# A helical minibinder on the loops of CopC

The binder covers a patch of CopC made mostly of loops, where methionines, prolines and glycines lie beside a few basic side chains. The target is the copper homeostasis periplasmic binding protein CopC from Sphingomonadales, and the binder is a three-helix design of 63 residues.

Target: MKPFRYFAATTAVFGLAFALPAQAHPRLVSSSPVTAANAINVRIITLNFNESILPQMSGLEIIMTGIPGMAGHHPSMKVTGIKVAASADRKSLTARLPRRLSAGTYDVSWHAVGSDTHRVTGKVSFTAR

Starting binder: SEEKLNALMTIMEAVNYEEMSPEVKKYMAKLYKSLTPEQRKRFDAFAKKVKAEEAAEKAKENQ

This is the structural model for those sequences.
């Protein structure tokens, strides 16, 4: 006599399945220097993300990839002495250098962890003068 | 040719001496060996200056 009772329960379960947390993961929106830039007097590098990151699980490294006037292979050279901090809204990472970057080519290898704990990585490449 | 001297100077500015990997130190030693005595003198003076600057920066961090 009462066949409709099963209908309402099925609908509610389906609605909850679509309420799974969005797979929110950080994406780099902009940087300073921008990729492929020829930048001068670089002392601060900033990465801007579309959403908040977890500062203690996010970071960056700066790799010198090319030395002016040198051809051929050289070992990987990680720039040292950088101080990395997140902005107050946790949407940016800023690297402060102890001195301006020497002339050369550089990769900023970054990783960022979103609130859902997923880790994403990326790279910004530029020339310093 | 000044290429190798300039490369050594560039590396010393980018990578603190205390934090250099063995591979980087070996590469720098190879470049240093290729320098003339005059170029070695210039690099040695430069490296002394950079190491002093690194020491001064480290002292500030302890304040």
């Amino acid at each position: 006599m009462k066949p409709f009772r099963y209908f309402a329960a099925t609908t509610a379960v389906f609605g909850l399945a679509f309420a799974l947390p969005a797979q929110a993961h950080p994406r780099l929106v902009s940087s300073s220097p921008v990729t492929a830039a020829n930048a001068i007097n670089v002392r601060i590098i900033t990465l801007n993300f579309n959403e908040s990151i977890l500062p203690q699980m996010s970071g960056l490294e700066i790799i010198m990839t090319g030395i002016p006037g040198m051809a051929g292979h050289h070992p990987s050279m990680k720039v040292t002495g950088i101080k990395v901090a997140a902005s107050a809204d946790r949407k940016s990472l800023t690297a402060r250098l102890p001195r301006r970057l020497s002339a050369g080519t550089y990769d900023v290898s970054w990783h960022a962890v979103g609130s859902d704990t997923h880790r994403v990585t990326g790279k910004v490449s530029f020339t310093a003068r | 040719s000044e290429e190798k001297l300039n490369a050594l100077m560039t590396i010393m500015e980018a990578v603190n001496y205390e934090e250099m990997s063995p591979e980087v130190k070996k590469y720098m030693a190879k470049l240093y060996k290729s320098l003339t005595p005059e170029q070695r003198k210039r690099f040695d003076a430069f490296a002394k200056k950079v190491k002093a600057e690194e020491a001064a920066e480290k002292a500030k961090e302890n304040q």

All structures and effects on binding here are computed, not measured. Each round changes the binder and compares it with the reference, the best design so far.

## The loop after helix 1

Round 1 makes N16R, and predicted affinity increases. Like Asn16, Arg16 packs against target Thr80 and hydrogen-bonds to it through its backbone, but it also reaches target Gly81. Binder Glu57 gains contact with target Pro98, so the longer side chain may help organize this edge. N16R enters the reference.

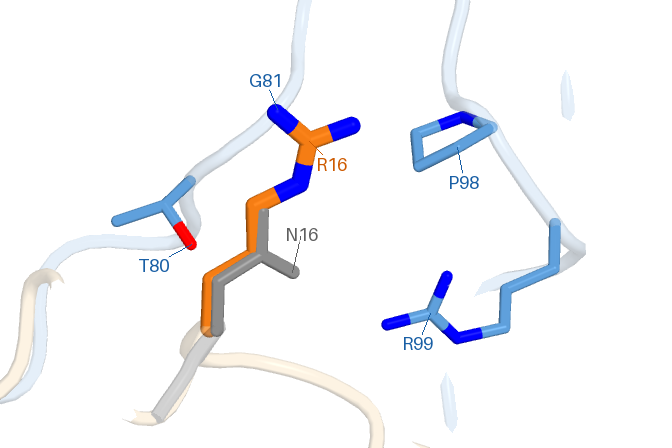
N16R near target Thr80, Gly81, Pro98 and Arg99, with the old side chain gray, the new one orange and target residues blue. These views use one predicted model apiece and draw its polar contacts as dashes; the discussion ignores those that don't recur across predictions.

Round 2 combines Y17Q and E18F, and predicted affinity decreases. Neither original residue has a steady contact. Gln17 hydrogen-bonds to target Thr80, Arg100 and Ser102, while Phe18 lies against target Met64, Met77 and Val79. However, the binder shifts: its Thr10 and Ala14 leave Met64, and its Glu13 loses a backbone hydrogen bond to target Arg99. The new contacts apparently do not repay that disturbance.

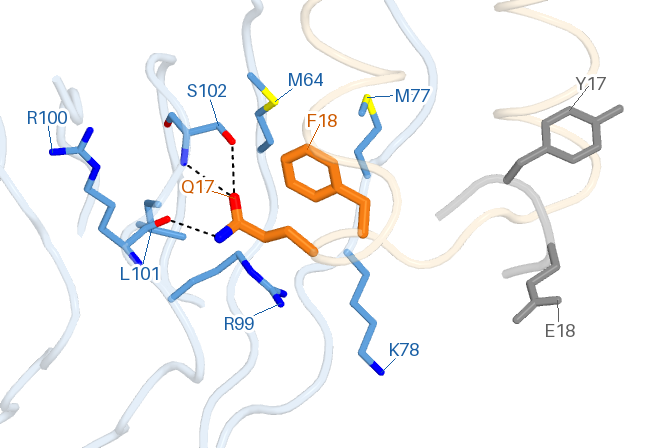
Y17Q and E18F near target Met64, Met77, Arg100 and Ser102, with the old binder laid onto the new pose.

With V15S and A56K in round 3, predicted affinity decreases sharply, and the binder cannot be placed reliably. Val15 only grazes target Met77, Lys78 and Thr80, and Ala56 on helix 3 has no steady partner, so the contacts offer little explanation. The reference stands.

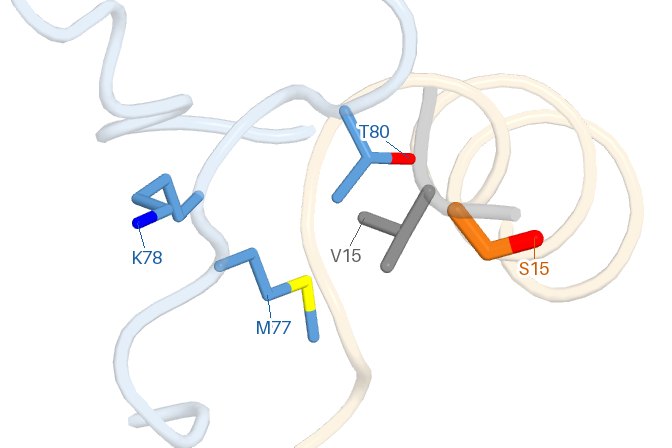
V15S near target Met77, Lys78 and Thr80, with the variant laid onto the earlier pose.

## The helices and the methionine-rich loop

Round 4 pairs T10Y with E23K, and predicted affinity increases. Thr10 on helix 1 touches target Met64, Ile67 and Ser102. Tyr10 instead lies against Pro68, Ser102 and Ala103, with a backbone hydrogen bond to Ser102, and binder Lys4 picks up target Met70. Position 23 on helix 2 only brushes target Pro75 before and after. A ring against proline is a plausible source of the gain, though the changes are not separated. Both are kept.

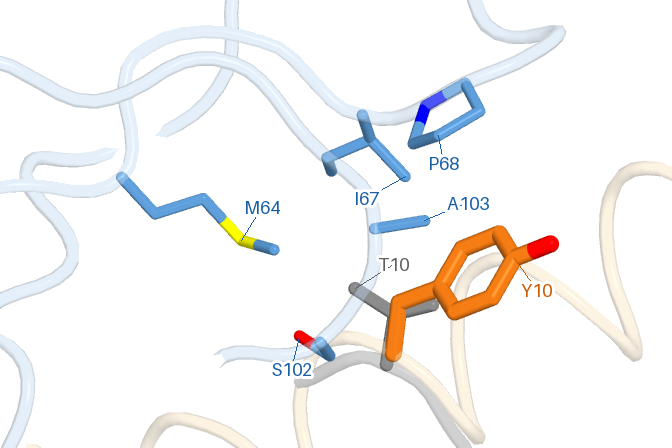
T10Y among target Met64, Ile67, Pro68, Ser102 and Ala103.

A7Y and R16D bring a large decrease in predicted affinity in round 5, leaving the docking uncertain. Ala7 sits against target Met70, where tyrosine may not fit, while aspartate shortens position 16 and reverses its charge beside target Thr80 and Gly81. Either could be responsible.

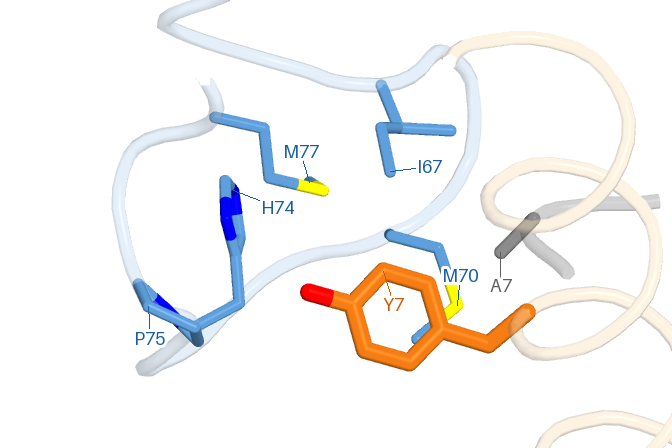
A7Y near target Ile67, Met70, His74 and Met77.

In round 6, Y27L with E61K decreases predicted affinity steeply. Tyr27 on helix 2 spans target Ile67, His74, Pro75 and Met77, whereas the smaller Leu27 keeps only His74. On helix 3, Glu61 rests against target Lys83, which the like-charged Lys61 hardly reaches. Both losses may count, despite a new salt bridge from binder Glu53 to target Arg99. The reference remains the round 4 design.

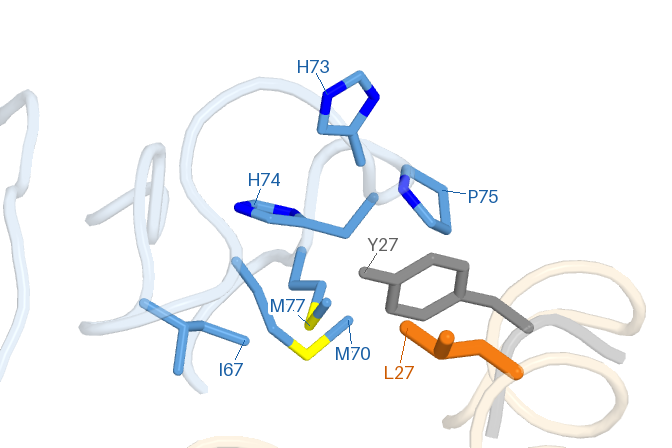
Y27L near target Ile67, His74, Pro75 and Met77.

## Positions 17 and 18

Round 7 tests Y17Q alone: predicted affinity decreases greatly, and no dependable complex emerges. Tyr17 has no steady target contact, so the interface does not explain this. It might instead support the binder's own loop.

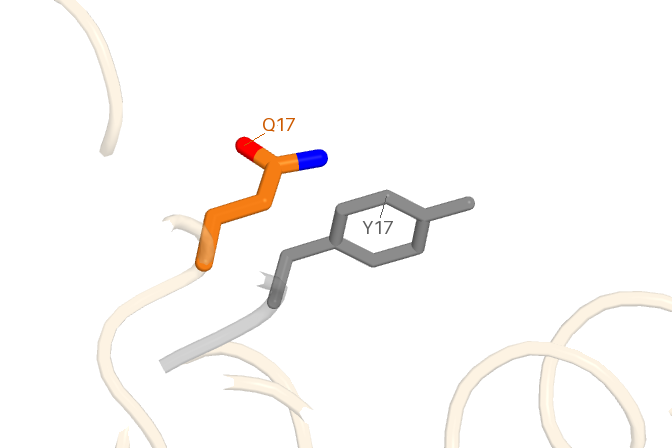
Y17Q, with no target residue close enough to be drawn.

Predicted affinity decreases with E18F alone in round 8. Where Glu18 has no steady partner, Phe18 again settles on target Met64, Met77 and Val79, and again the binder shifts. Backbone hydrogen bonds from binder Tyr10 to target Ser102 and from binder Glu13 to target Arg99 disappear. The hydrophobic patch suits phenylalanine, but reaching it seems to displace helix 1. Neither change is kept.

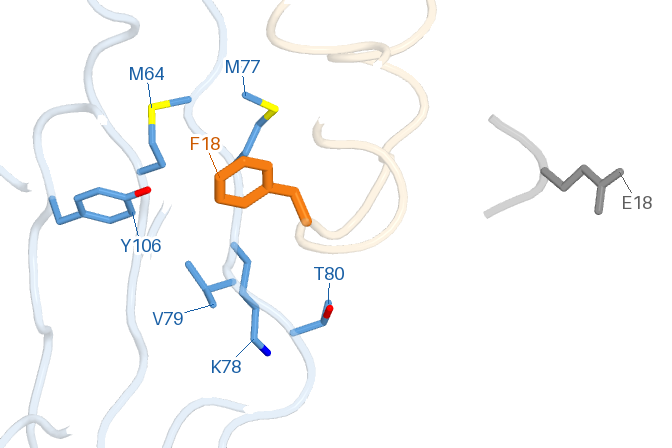
E18F near target Met64, Met77 and Val79, with the old binder laid onto the new pose.

## Around the edge of the site

Round 9 makes Y10F, and predicted affinity decreases markedly, with no trustworthy placement. Only a hydroxyl is removed from the ring that lies against target Pro68, Ser102 and Ala103. Tyr10 bonds to Ser102 through its backbone, so the contacts do not reveal why the hydroxyl matters.

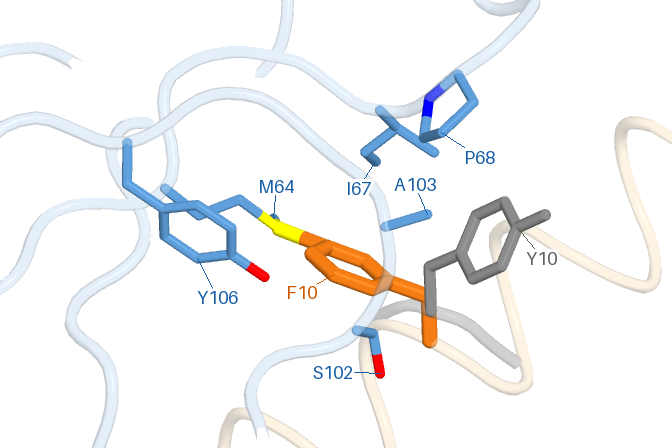
Y10F near target Pro68, Ser102 and Ala103.

E61R, in round 10, decreases predicted affinity. The contact between Glu61 and target Lys83 gives way to two positive charges close together. Repulsion is the likely cause, which also fits Lys61 in round 6.

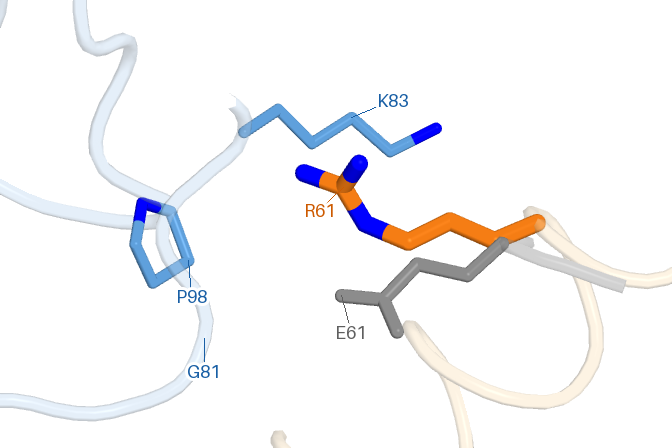
E61R near target Gly81, Lys83 and Pro98.

Round 11 tries R16L, and the decrease in predicted affinity is large. Leu16 preserves the backbone hydrogen bond and the packing at target Thr80 and Gly81. Yet binder Glu57 loses both target Pro98 and its salt bridge to target Arg99. This suggests that arginine helps position helix 3 in a way leucine cannot.

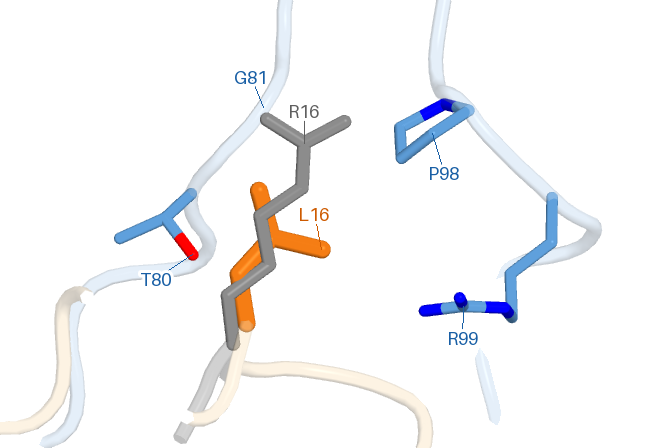
R16L near target Thr80, Gly81, Pro98 and Arg99.

For E3W in round 12, predicted affinity decreases sharply and the binding mode is unresolved. Glu3, near the start of helix 1, rests on target Gly69. That loop may offer no pocket for a bulky indole.

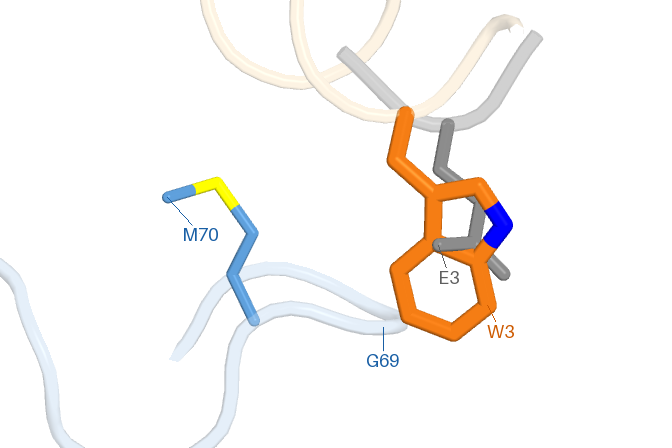
E3W beside target Gly69 and Met70.

Round 13 joins K4N to R16I; predicted affinity decreases heavily, again without a credible pose. Asparagine shortens the side chain that lies along target Met70, and isoleucine replaces the arginine over target Thr80 and Gly81. Their effects cannot be told apart, and the round 4 design stays the reference.

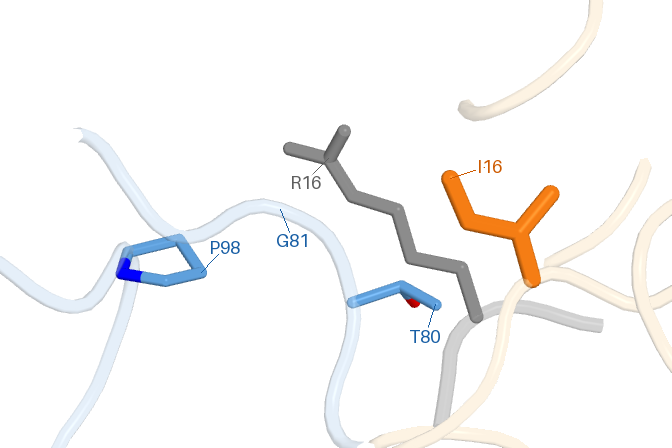
R16I near target Thr80, Gly81 and Pro98.

## The end of helix 1 and its neighbors

Y10W and A14Y together decrease predicted affinity greatly in round 14, and the binder finds no reliable position. Both add bulk, one against target Pro68 and Ser102, the other where the backbone of Ala14 pairs with that of target Thr80. Crowding at either site is plausible.

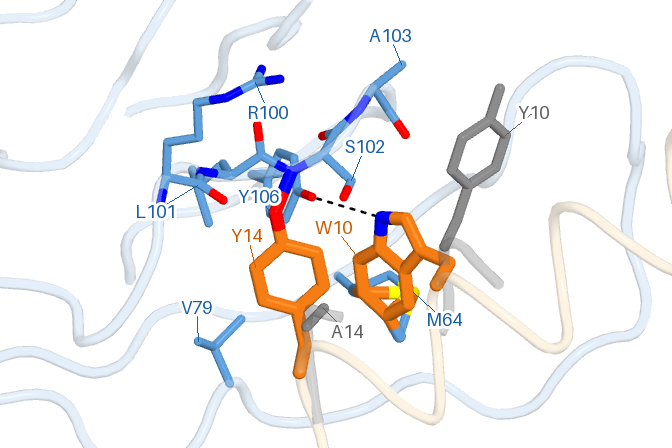
A14Y and Y10W near target Met64, Val79, Ser102 and Tyr106.

Round 15 introduces V15Y, with a steep decrease in predicted affinity and an uncertain complex. In the current reference, Val15 nestles against target Met77. Tyrosine may be too large there, and since the Ser15 variant also fared poorly, a compact hydrophobic residue may fit best.

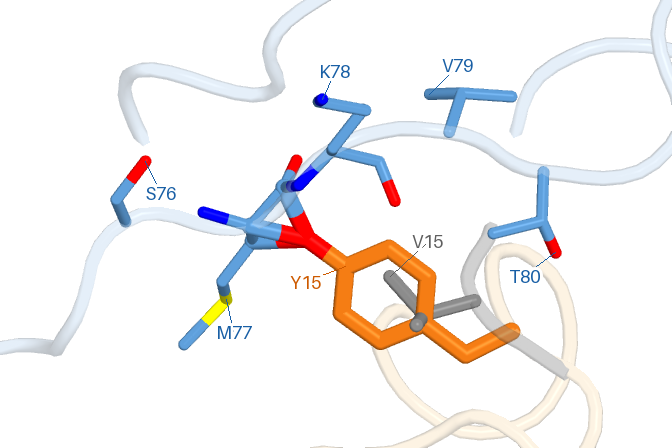
V15Y near target Met77, Lys78, Val79 and Thr80.

With E13I and A14N in round 16, predicted affinity increases. Ile13 keeps the backbone hydrogen bond to target Arg99 and the packing on target Ser102 that Glu13 makes. Asn14 retains the backbone pairing with target Thr80, adds contact with Val79, and hydrogen-bonds to target Tyr106 and to both the backbone and side chain of Ser102. A small amide seems well matched to these polar groups, although Ile13 may share the credit. Binder Tyr10 lets go of target Ala103. Both changes join the reference.

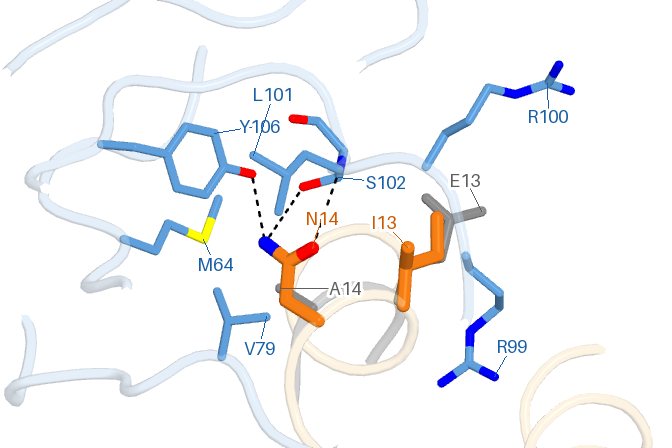
A14N and E13I among target Val79, Arg99, Ser102 and Tyr106.

Round 17 makes R16Y and Y27E, and predicted affinity decreases strongly, leaving no convincing placement. Arginine is lost from beside target Thr80 and Gly81, and a charged glutamate replaces the ring covering target His74, Pro75 and Met77. Either could account for the result, and neither is kept.

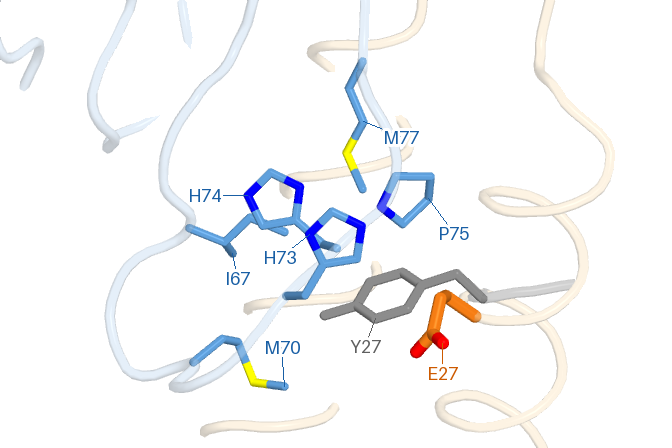
Y27E near target His74, Pro75 and Met77, with the variant laid onto the earlier pose.

## What the CopC surface asks of a binder

The best design comes from round 16 and carries T10Y, E13I, A14N, N16R and E23K. Its interface is modelled with confidence, and its predicted affinity is far above that of the start.

Final binder: SEEKLNALMYIMINVRYEEMSPKVKKYMAKLYKSLTPEQRKRFDAFAKKVKAEEAAEKAKENQ

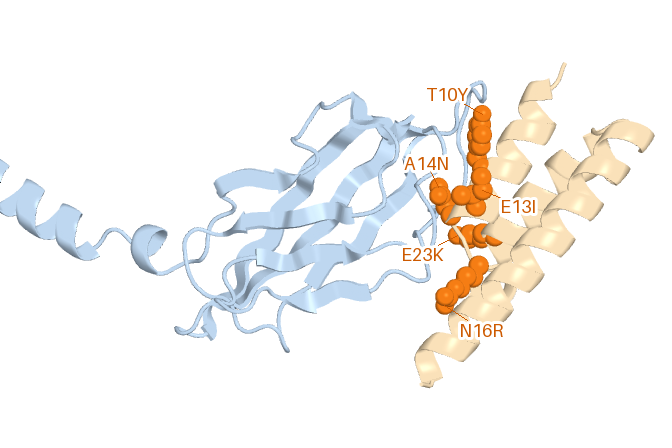
The final complex, with the target pale blue, the binder pale orange and side chains that differ from the start as orange spheres.

The predictions favor a binder anchored by backbone hydrogen bonds from positions 10, 13, 14 and 16 to target Ser102, Arg99 and Thr80. They prefer tyrosine at 10 against target Pro68, asparagine at 14 toward target Ser102 and Tyr106 (tested only with Ile13), and arginine at 16 over target Thr80 and Gly81.

The target's methionine-rich loop is covered by binder Lys4, Ala7, Ile11, Val24 and Tyr27, which supply nonpolar surface, with the broad ring at 27 apparently useful. Acidic residues at 57 and 61 complement target Arg99 and Lys83.

The models argue against large aromatics at 3 and 15, phenylalanine at 10 or 18, leucine at 16, glutamine at 17 and positive charge at 61. Bulk at 7 or 14 is suspect on paired evidence only. Added contacts appear most useful when they leave the backbone anchors in place.